User: The target is the signal transduction protein TRAP from Salinicoccus, and the binder is an antibody Fv. Where do they meet?

Target: MILIDKDQNYRVIIKENFASIRTNTETKYYTIIENRGDIENSGYCVLNNVYVNEGMEGPFEARFLSRQSNLDTVDGYKALRVMKSESDAYYVILSLWEEEEDFHNWQNSTQYQSTHKKRGTQSGLDRDVVDRAQSFNFRFSLGGE

Starting design: VH: QVQLQESGPGLVKPSETLSLTCTVSGFSITGNVWHWVRQAPGKGLEWLGVITSHGGSLYNTPFTSRLTISVDTSKNQFSLKLSSVTAADTAVYYCARFSSTDPDHWGQGTLVTVSS VL: EIVLTQSPDFQSVTPKEKVTITCRASQSVDKFLHWYQQKPDQSPKLLIKHASTLESGIPSRFSGSGSGTDFTLTINSLEAEDAATYYCQQDFDLDLTFGQGTKLEIK

Modelled complex:
């Protein structure tokens, strides 16, 4: 399965528990450690690139994978792949949505909860686990040929 | 300085399992992906599969039911097992590292003959 | 599966001649097409990556061109040491494939 940004700046190739992401001439390889739903070359793709601090891979995988298990009930959510980089500190969380609006509806719900959280991160584990300044995402519509 | 070296039995009986190991020196197996390629005598190159140091693997479609690639990071090695072999599996087997930015590295190759 | 078809399968050539080998992909591989040289009893050697980028240490008489489905390897002035089999290889998707090979012989 090949997922391509329409501008062809970002190509994701997924087969079984192996994946690659290619930009221009650089290719990065990934191991898929969580797999839900079927990947289709249609809808809206979100790639959340999460930088995980050295030594925090275990806490990250345990906490964030457990949280992802409830996404099956979200309207318009089609698929998930959690991909561990072979060569650097990134994990890529790929989510596939029926439409862009489905993702925005979910994101707004998440932002609403974050806005109303008091000090829900009192442990500091999120900052100890993830470097948010180095984390980023890409979003693109699928089905362009 | 990077070296890849295939090792294993050069003769395998039909219906048995072909087993090879690639030893990587001068470079860590972690942080890279590792390939197996074979070449039957007088024939072209045939890609078999790839593995990450974390167990992510992909096999060429004709081999998915018979091929297993594994990695042992403590020994800096990765291995190939091909089950239920026939004479058609007689080939020189190469281990390799392909890179988009660095030069390729290939082992010297090892001939495995499948014969009674 | 992406099939790579090379032409010719075999060519006998005179030194100093220009040699052209083609590779046609069954579907677009963009620029993700690479060329290898293999001499008898040796491992393959990468010549050109990404259709046209000459690998370090490879003589400038080698060049590559093309994108999409049609690719060409050119040896501008053949030398005796260039007698070998040449393969194209694609890594556009995760299933890598090689062309069937083109054998060059001197005279």
């Amino acid at each position: 399965m090949i997922l391509i940004d329409k501008d062809q700046n970002y190509r994701v190739i997924i087969k079984e528990n192996f994946a690659s992401i290619r930009t221009n001439t650089e290719t990065k390889y990934y191991t898929i450690i969580e797999n839900r739903g079927d990947i289709e070359n249609s809808g809206y793709c979100v790639l959340n690139n999460v930088y995980v601090n050295e030594g925090m891979e275990g806490p990250f995988e345990a906490r964030f994978l457990s949280r992802q298990s409830n996404l099956d009930t979200v309207d318009g959510y089609k698929a998930l792949r959690v991909m561990k980089s072979e060569s650097d500190a990134y994990y890529v969380i790929l989510s596939l949505w029926e439409e862009e609006e489905d993702f925005h509806n979910w994101q707004n719900s998440t932002q609403y909860q974050s806005t109303h959280k008091k000090r829900g991160t009192q442990s500091g584990l999120d900052r100890d686990v993830v470097d948010r300044a180095q984390s980023f995402n890409f979003r693109f519509s699928l089905g362009g040929e | 300085q990077v070296q890849l070296q295939e090792s294993g039995p050069g003769l395998v009986k039909p219906s048995e399992t072909l087993s090879l190991t690639c030893t990587v020196s001068g470079f860590s197996i972690t942080g890279n992906v590792w390939h197996w390629v074979r070449q039957a005598p007088g024939k072209g190159l045939e890609w078999l599969g790839v593995i990450t140091s974390h167990g992510g693997s992909l096999y060429n479609t004709p081999f998915t039911s018979r091929l297993t690639i594994s990695v042992d990071t403590s020994k800096n090695q990765f291995s190939l097992k091909l089950s239920s072999v026939t004479a058609a599996d007689t080939a020189v087997y190469y281990c390799a590292r392909f890179s988009s930015t660095d030069p390729d590295h290939w082992g010297q190759g090892t001939l495995v003959t499948v014969s009674s | 599966e992406i099939v790579l078809t090379q032409s010719p399968d075999f060519q006998s050539v005179t030194p100093k001649e220009k040699v052209t080998i083609t590779c046609r992909a069954s579907q677009s591989v963009d620029k993700f097409l690479h060329w290898y040289q293999q001499k008898p009893d040796q491992s393959p050697k990468l010549l050109i990556k990404h259709a046209s980028t000459l690998e370090s240490g490879i003589p400038s008489r080698f060049s590559g061109s093309g994108s999409g489905t049609d690719f060409t390897l050119t040896i501008n002035s053949l030398e005796a040491e260039d007698a070998a089999t040449y393969y194209c290889q694609q890594d556009f998707d995760l299933d890598l494939t090689f062309g069937q090979g083109t054998k060059l012989e001197i005279k």

Advisor: The site consists mostly of strands, carrying basic R11, K15 and R22 and aromatic F18 and Y29, with N17 and E86 in loops. All structures and outcomes here are a model's predictions, unverified by measurement. Numbering is sequential along each chain, and each round is compared with the template, the best design so far.

User: What happens with heavy-chain S53N plus light-chain F32D and F92Y?

Advisor: Heavy-chain S53 hydrogen-bonds to target E86. Light-chain F32 rests on target R11 and R22, and light-chain F92 on target I2 and R11. The combination is predicted to be damaging. No reliable pose emerges, and no single change can be blamed.

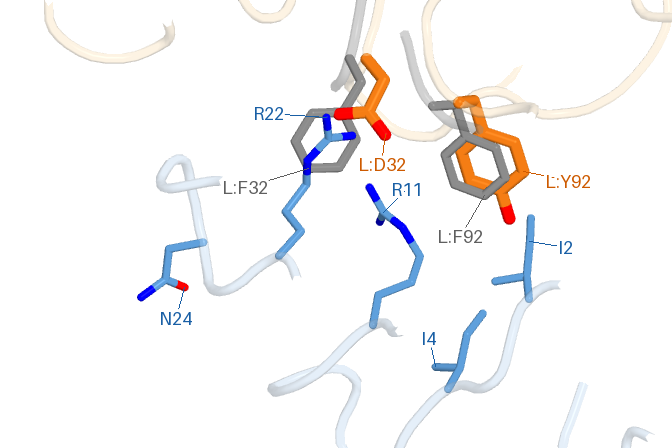
Light-chain F92Y and F32D are overlaid on the template's pose near target I2, R11 and R22, with old side chains gray, new ones orange and target residues blue. Each close-up shows one of several predicted models, with close polar atoms joined by dashes; the text goes by what most predictions agree on, which may be fewer bonds.

User: What about heavy-chain H54R, G56A and S57T?

Advisor: The histidine contacts target T31, K84 and E86, the glycine grazes the surface, and the serine's backbone hydrogen-bonds to target N17. This round is computed to be unfavorable. Its placement is too uncertain to show why.

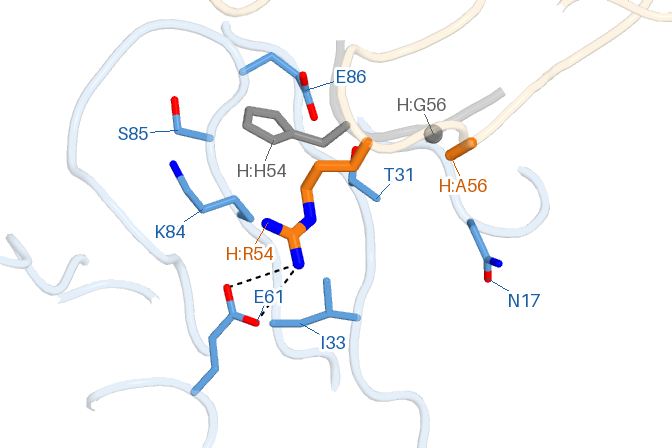
Heavy-chain H54R and G56A appear with target N17, T31, K84 and E86.

User: And heavy-chain L58N alone?

Advisor: The leucine lies against target K15, E16 and F18. The variant is expected to be a weaker binder. It has no dependable pose, but small, polar asparagine may cover the F18 ring less well.

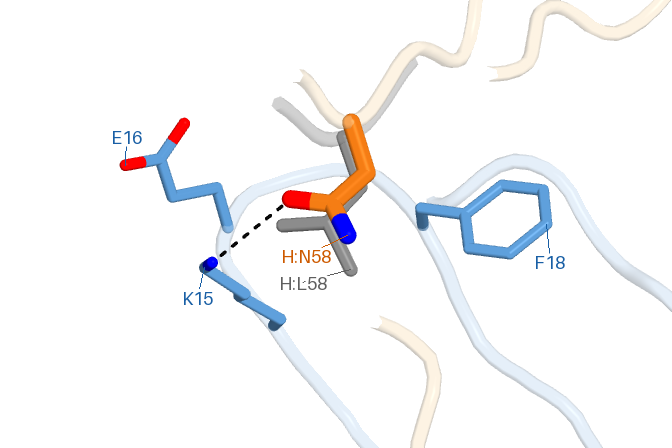
Heavy-chain L58N is shown with target K15, E16 and F18.

User: How does heavy-chain V33M fare with light-chain F92Y and D93W?

Advisor: The valine touches target F18 and Y29, the phenylalanine touches target I2 and R11, and the aspartate forms a salt bridge with target K15. Together the changes are predicted to be damaging, so the starting design remains the template. Added bulk or the removed charge could contribute, but the pose is unresolved.

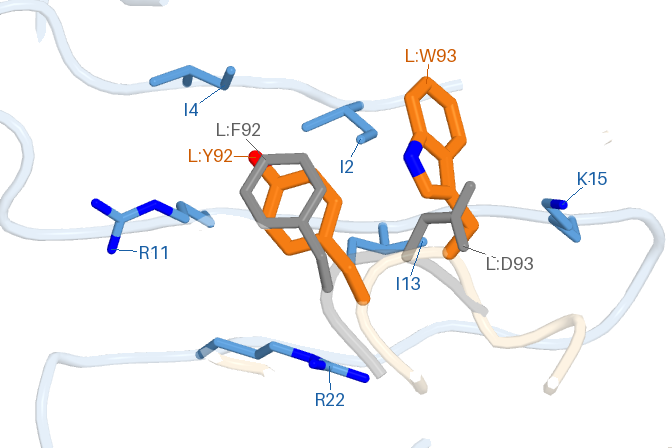
Light-chain F92Y and D93W appear with target I2, R11 and K15.

User: What does light-chain F32Y do?

Advisor: This CDR-L1 phenylalanine lies against target R11 and R22. The change is computed to be highly favorable and enters the template. Tyrosine rests on R22, while heavy-chain H54 gains packing against target E86. A hydroxyl-bearing ring may suit these polar surroundings, though the contacts do not explain so large a gain.

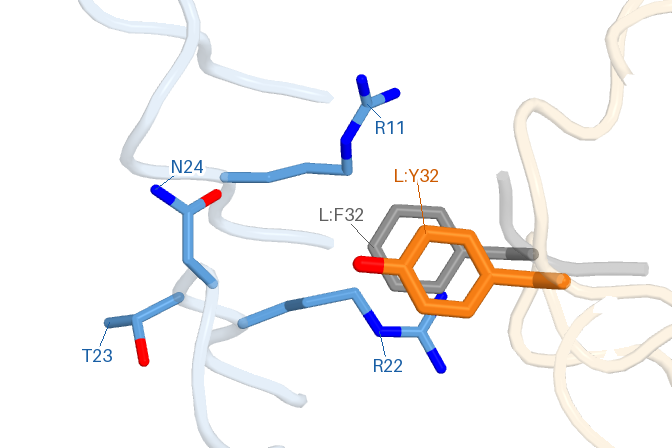
Light-chain F32Y is shown with target R11, R22 and N24.

User: What about heavy-chain G31E with S57N?

Advisor: Both old residues hydrogen-bond through their backbones, the glycine to target E86 and the serine to target N17. The pair is predicted to be advantageous, and both are carried forward. Asparagine keeps the N17 bond, while glutamate only brushes target E86 and S87. Heavy-chain N32 and T52 gain bonds to E86 as heavy-chain S53 loses its own. Neither change can be credited separately.

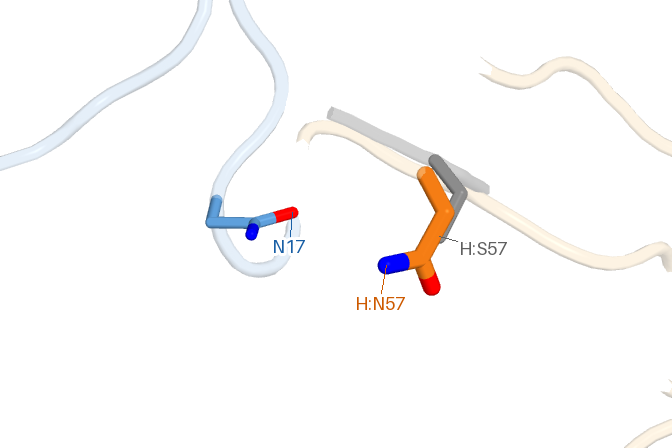
Heavy-chain S57N appears beside target N17.

User: And heavy-chain E31V?

Advisor: The glutamate makes only glancing contact with target E86 and S87. With valine, the design is expected to be a much weaker binder. No trustworthy pose results; perhaps branching so near the backbone distorts CDR-H1.

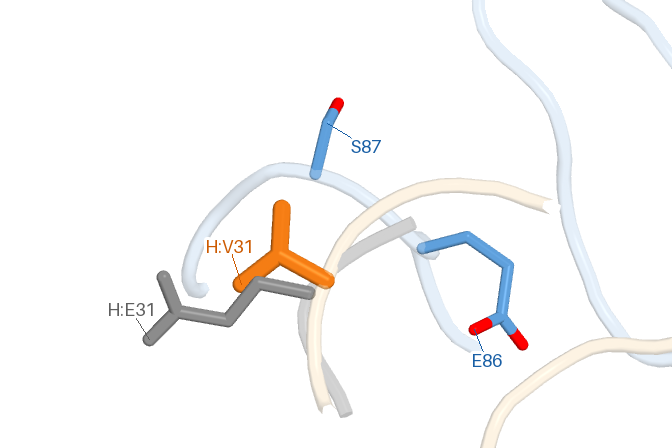
Heavy-chain E31V is overlaid on the template's pose near target E86 and S87.

User: How does heavy-chain V50W compare?

Advisor: The valine sits against target F18. Tryptophan is predicted to be severely damaging. The model cannot place this variant reliably, plausibly because the large ring takes space that F18 needs.

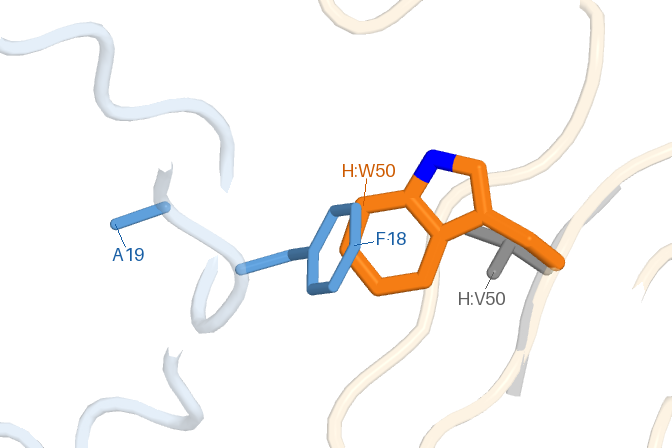
Heavy-chain V50W is overlaid on the template's pose near target F18 and A19.

User: What of heavy-chain L58H and S100D with light-chain F92Y?

Advisor: The leucine covers target K15 and F18. The serine touches target E26 and bonds to the backbone of target T27. The phenylalanine lies on target R11, its backbone bonding to target R22. This set is computed to be favorable and becomes the template.

Histidine keeps the leucine's contacts, aspartate adds a hydrogen bond to the T27 side chain, and tyrosine adds one to R11, although light-chain D93 loses its salt bridge to K15. Adding polar bonds while retaining packing probably helps, but no contribution is isolated.

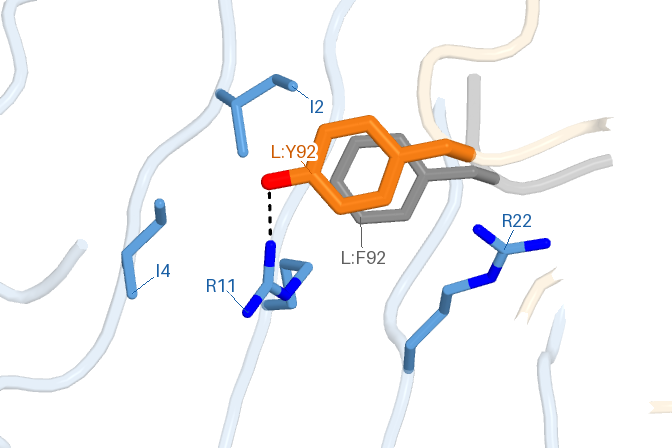
Light-chain F92Y is shown with target I2, R11 and R22.

User: What happens with heavy-chain E31G?

Advisor: The glutamate still only skims target E86 and S87. Returning to glycine is predicted to be advantageous, and the template takes it up. Its backbone bonds to E86 again, as does heavy-chain S53. Glycine likely lets the loop settle closer and removes a like charge near E86. This hints that heavy-chain S57N drove the earlier paired gain.

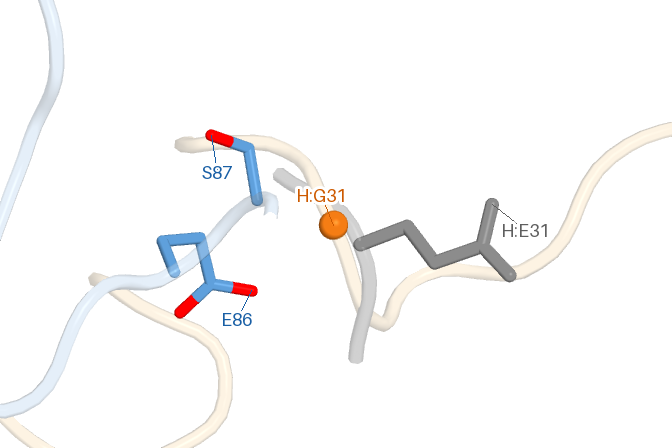
Heavy-chain E31G appears with target E86 and S87.

User: And light-chain Y32R?

Advisor: The tyrosine leans on target R22. Replacing it is computed to be strongly unfavorable. Arginine instead hydrogen-bonds to target T23, E26 and T27, while salt bridges vanish between light-chain D30 and target R11 and between light-chain D91 and target R22. A positive charge probably disturbs this basic patch more than the new bonds can repay.

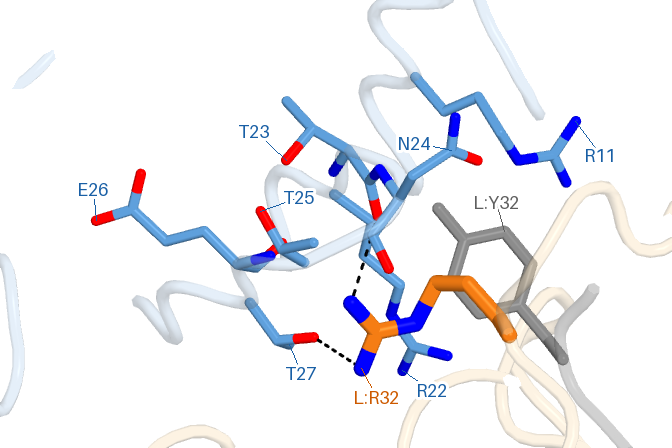
Light-chain Y32R is shown with target R11 and R22 through T27.

User: How about heavy-chain T52N and H54Y?

Advisor: The threonine touches target F18 and hydrogen-bonds to target T31, while the histidine lies against target T31 and K84. A far weaker binder is expected. Asparagine keeps the threonine's contacts, tyrosine leaves T31, and both touch target E86. These modest shifts do not account for the large drop.

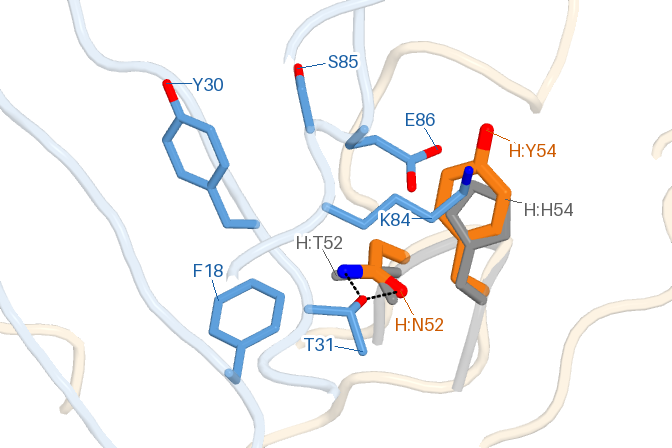
Heavy-chain T52N and H54Y appear with target F18, T31, K84 and E86.

User: What if heavy-chain T52N comes with heavy-chain T30S?

Advisor: Heavy-chain T30 scarcely reaches target E86, and heavy-chain T52 meets target F18 and T31. This pair is predicted to be damaging. Serine stays peripheral, and asparagine again adds contact with E86. Both unfavorable pairs share T52N, which casts suspicion on it without isolating it.

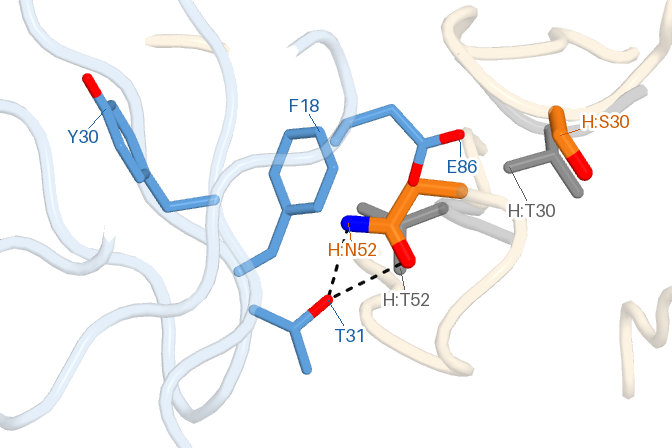
Heavy-chain T52N and T30S are shown with target F18, T31 and E86.

User: What does light-chain D95T do?

Advisor: The aspartate forms a salt bridge with target K15. The change is predicted to be tolerated, about level with the template, which stays as it is. Threonine makes no lasting target contact, suggesting that this bridge adds little, as is common for solvent-exposed charge pairs.

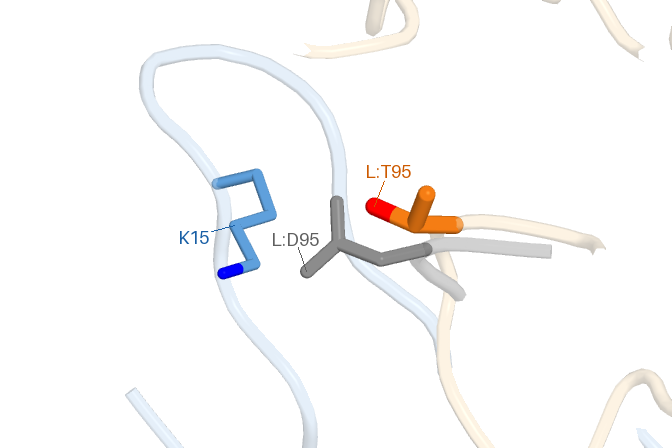
Light-chain D95T appears beside target K15.

User: And heavy-chain T52W?

Advisor: The threonine packs against target F18 while bonding to target T31. Tryptophan is computed to be very unfavorable. No convincing pose remains; the ring probably crowds this spot and cannot replace the hydroxyl's bond.

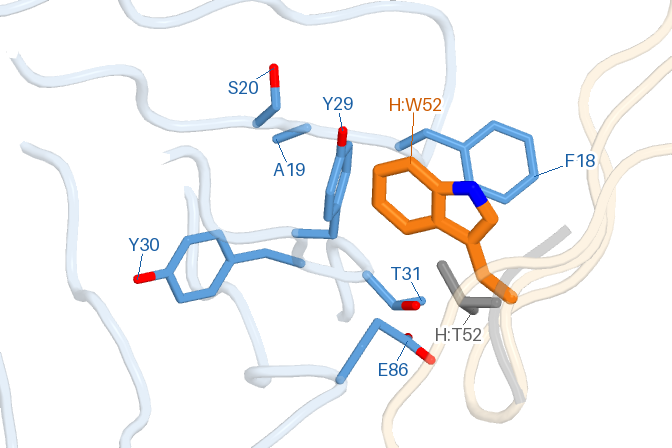
Heavy-chain T52W is shown with target F18, Y29, T31 and E86.

User: Which design ranks highest, and what does this target want?

Advisor: The top design carries heavy-chain S57N, L58H and S100D with light-chain F32Y and F92Y. Its interface is confidently modelled, and it is expected to be a much stronger binder than the start.

Final design: VH: QVQLQESGPGLVKPSETLSLTCTVSGFSITGNVWHWVRQAPGKGLEWLGVITSHGGNHYNTPFTSRLTISVDTSKNQFSLKLSSVTAADTAVYYCARFSDTDPDHWGQGTLVTVSS VL: EIVLTQSPDFQSVTPKEKVTITCRASQSVDKYLHWYQQKPDQSPKLLIKHASTLESGIPSRFSGSGSGTDFTLTINSLEAEDAATYYCQQDYDLDLTFGQGTKLEIK

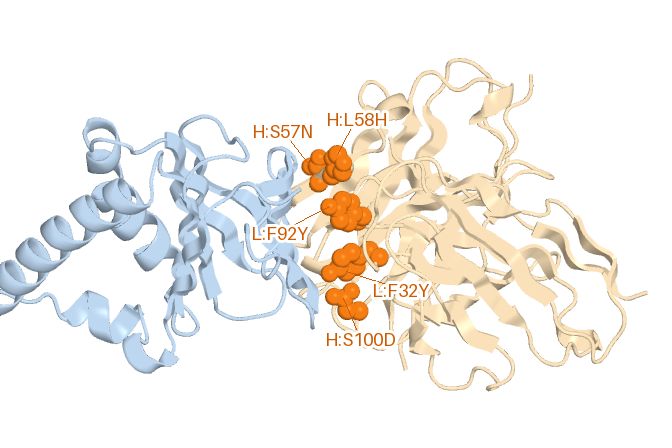
The final complex shows the target in pale blue and the binder in pale orange, with side chains that differ from the start as orange spheres.

On the light chain, the predictions most clearly favor tyrosine at 32 against target R22, with acidic D30 and D91 pairing with the target's arginines. On the heavy chain, they favor glycine at 31, bonding alongside S53 to target E86, and compact V50 and T52 against target F18, with leucine or histidine at 58. Heavy-chain N57 and D100 and light-chain Y92 meet target N17, T27 and R11 respectively, but are supported only in combinations.

The predictions argue against tryptophan at heavy-chain 50 or 52, valine at heavy-chain 31, asparagine at heavy-chain 58 and arginine at light-chain 32.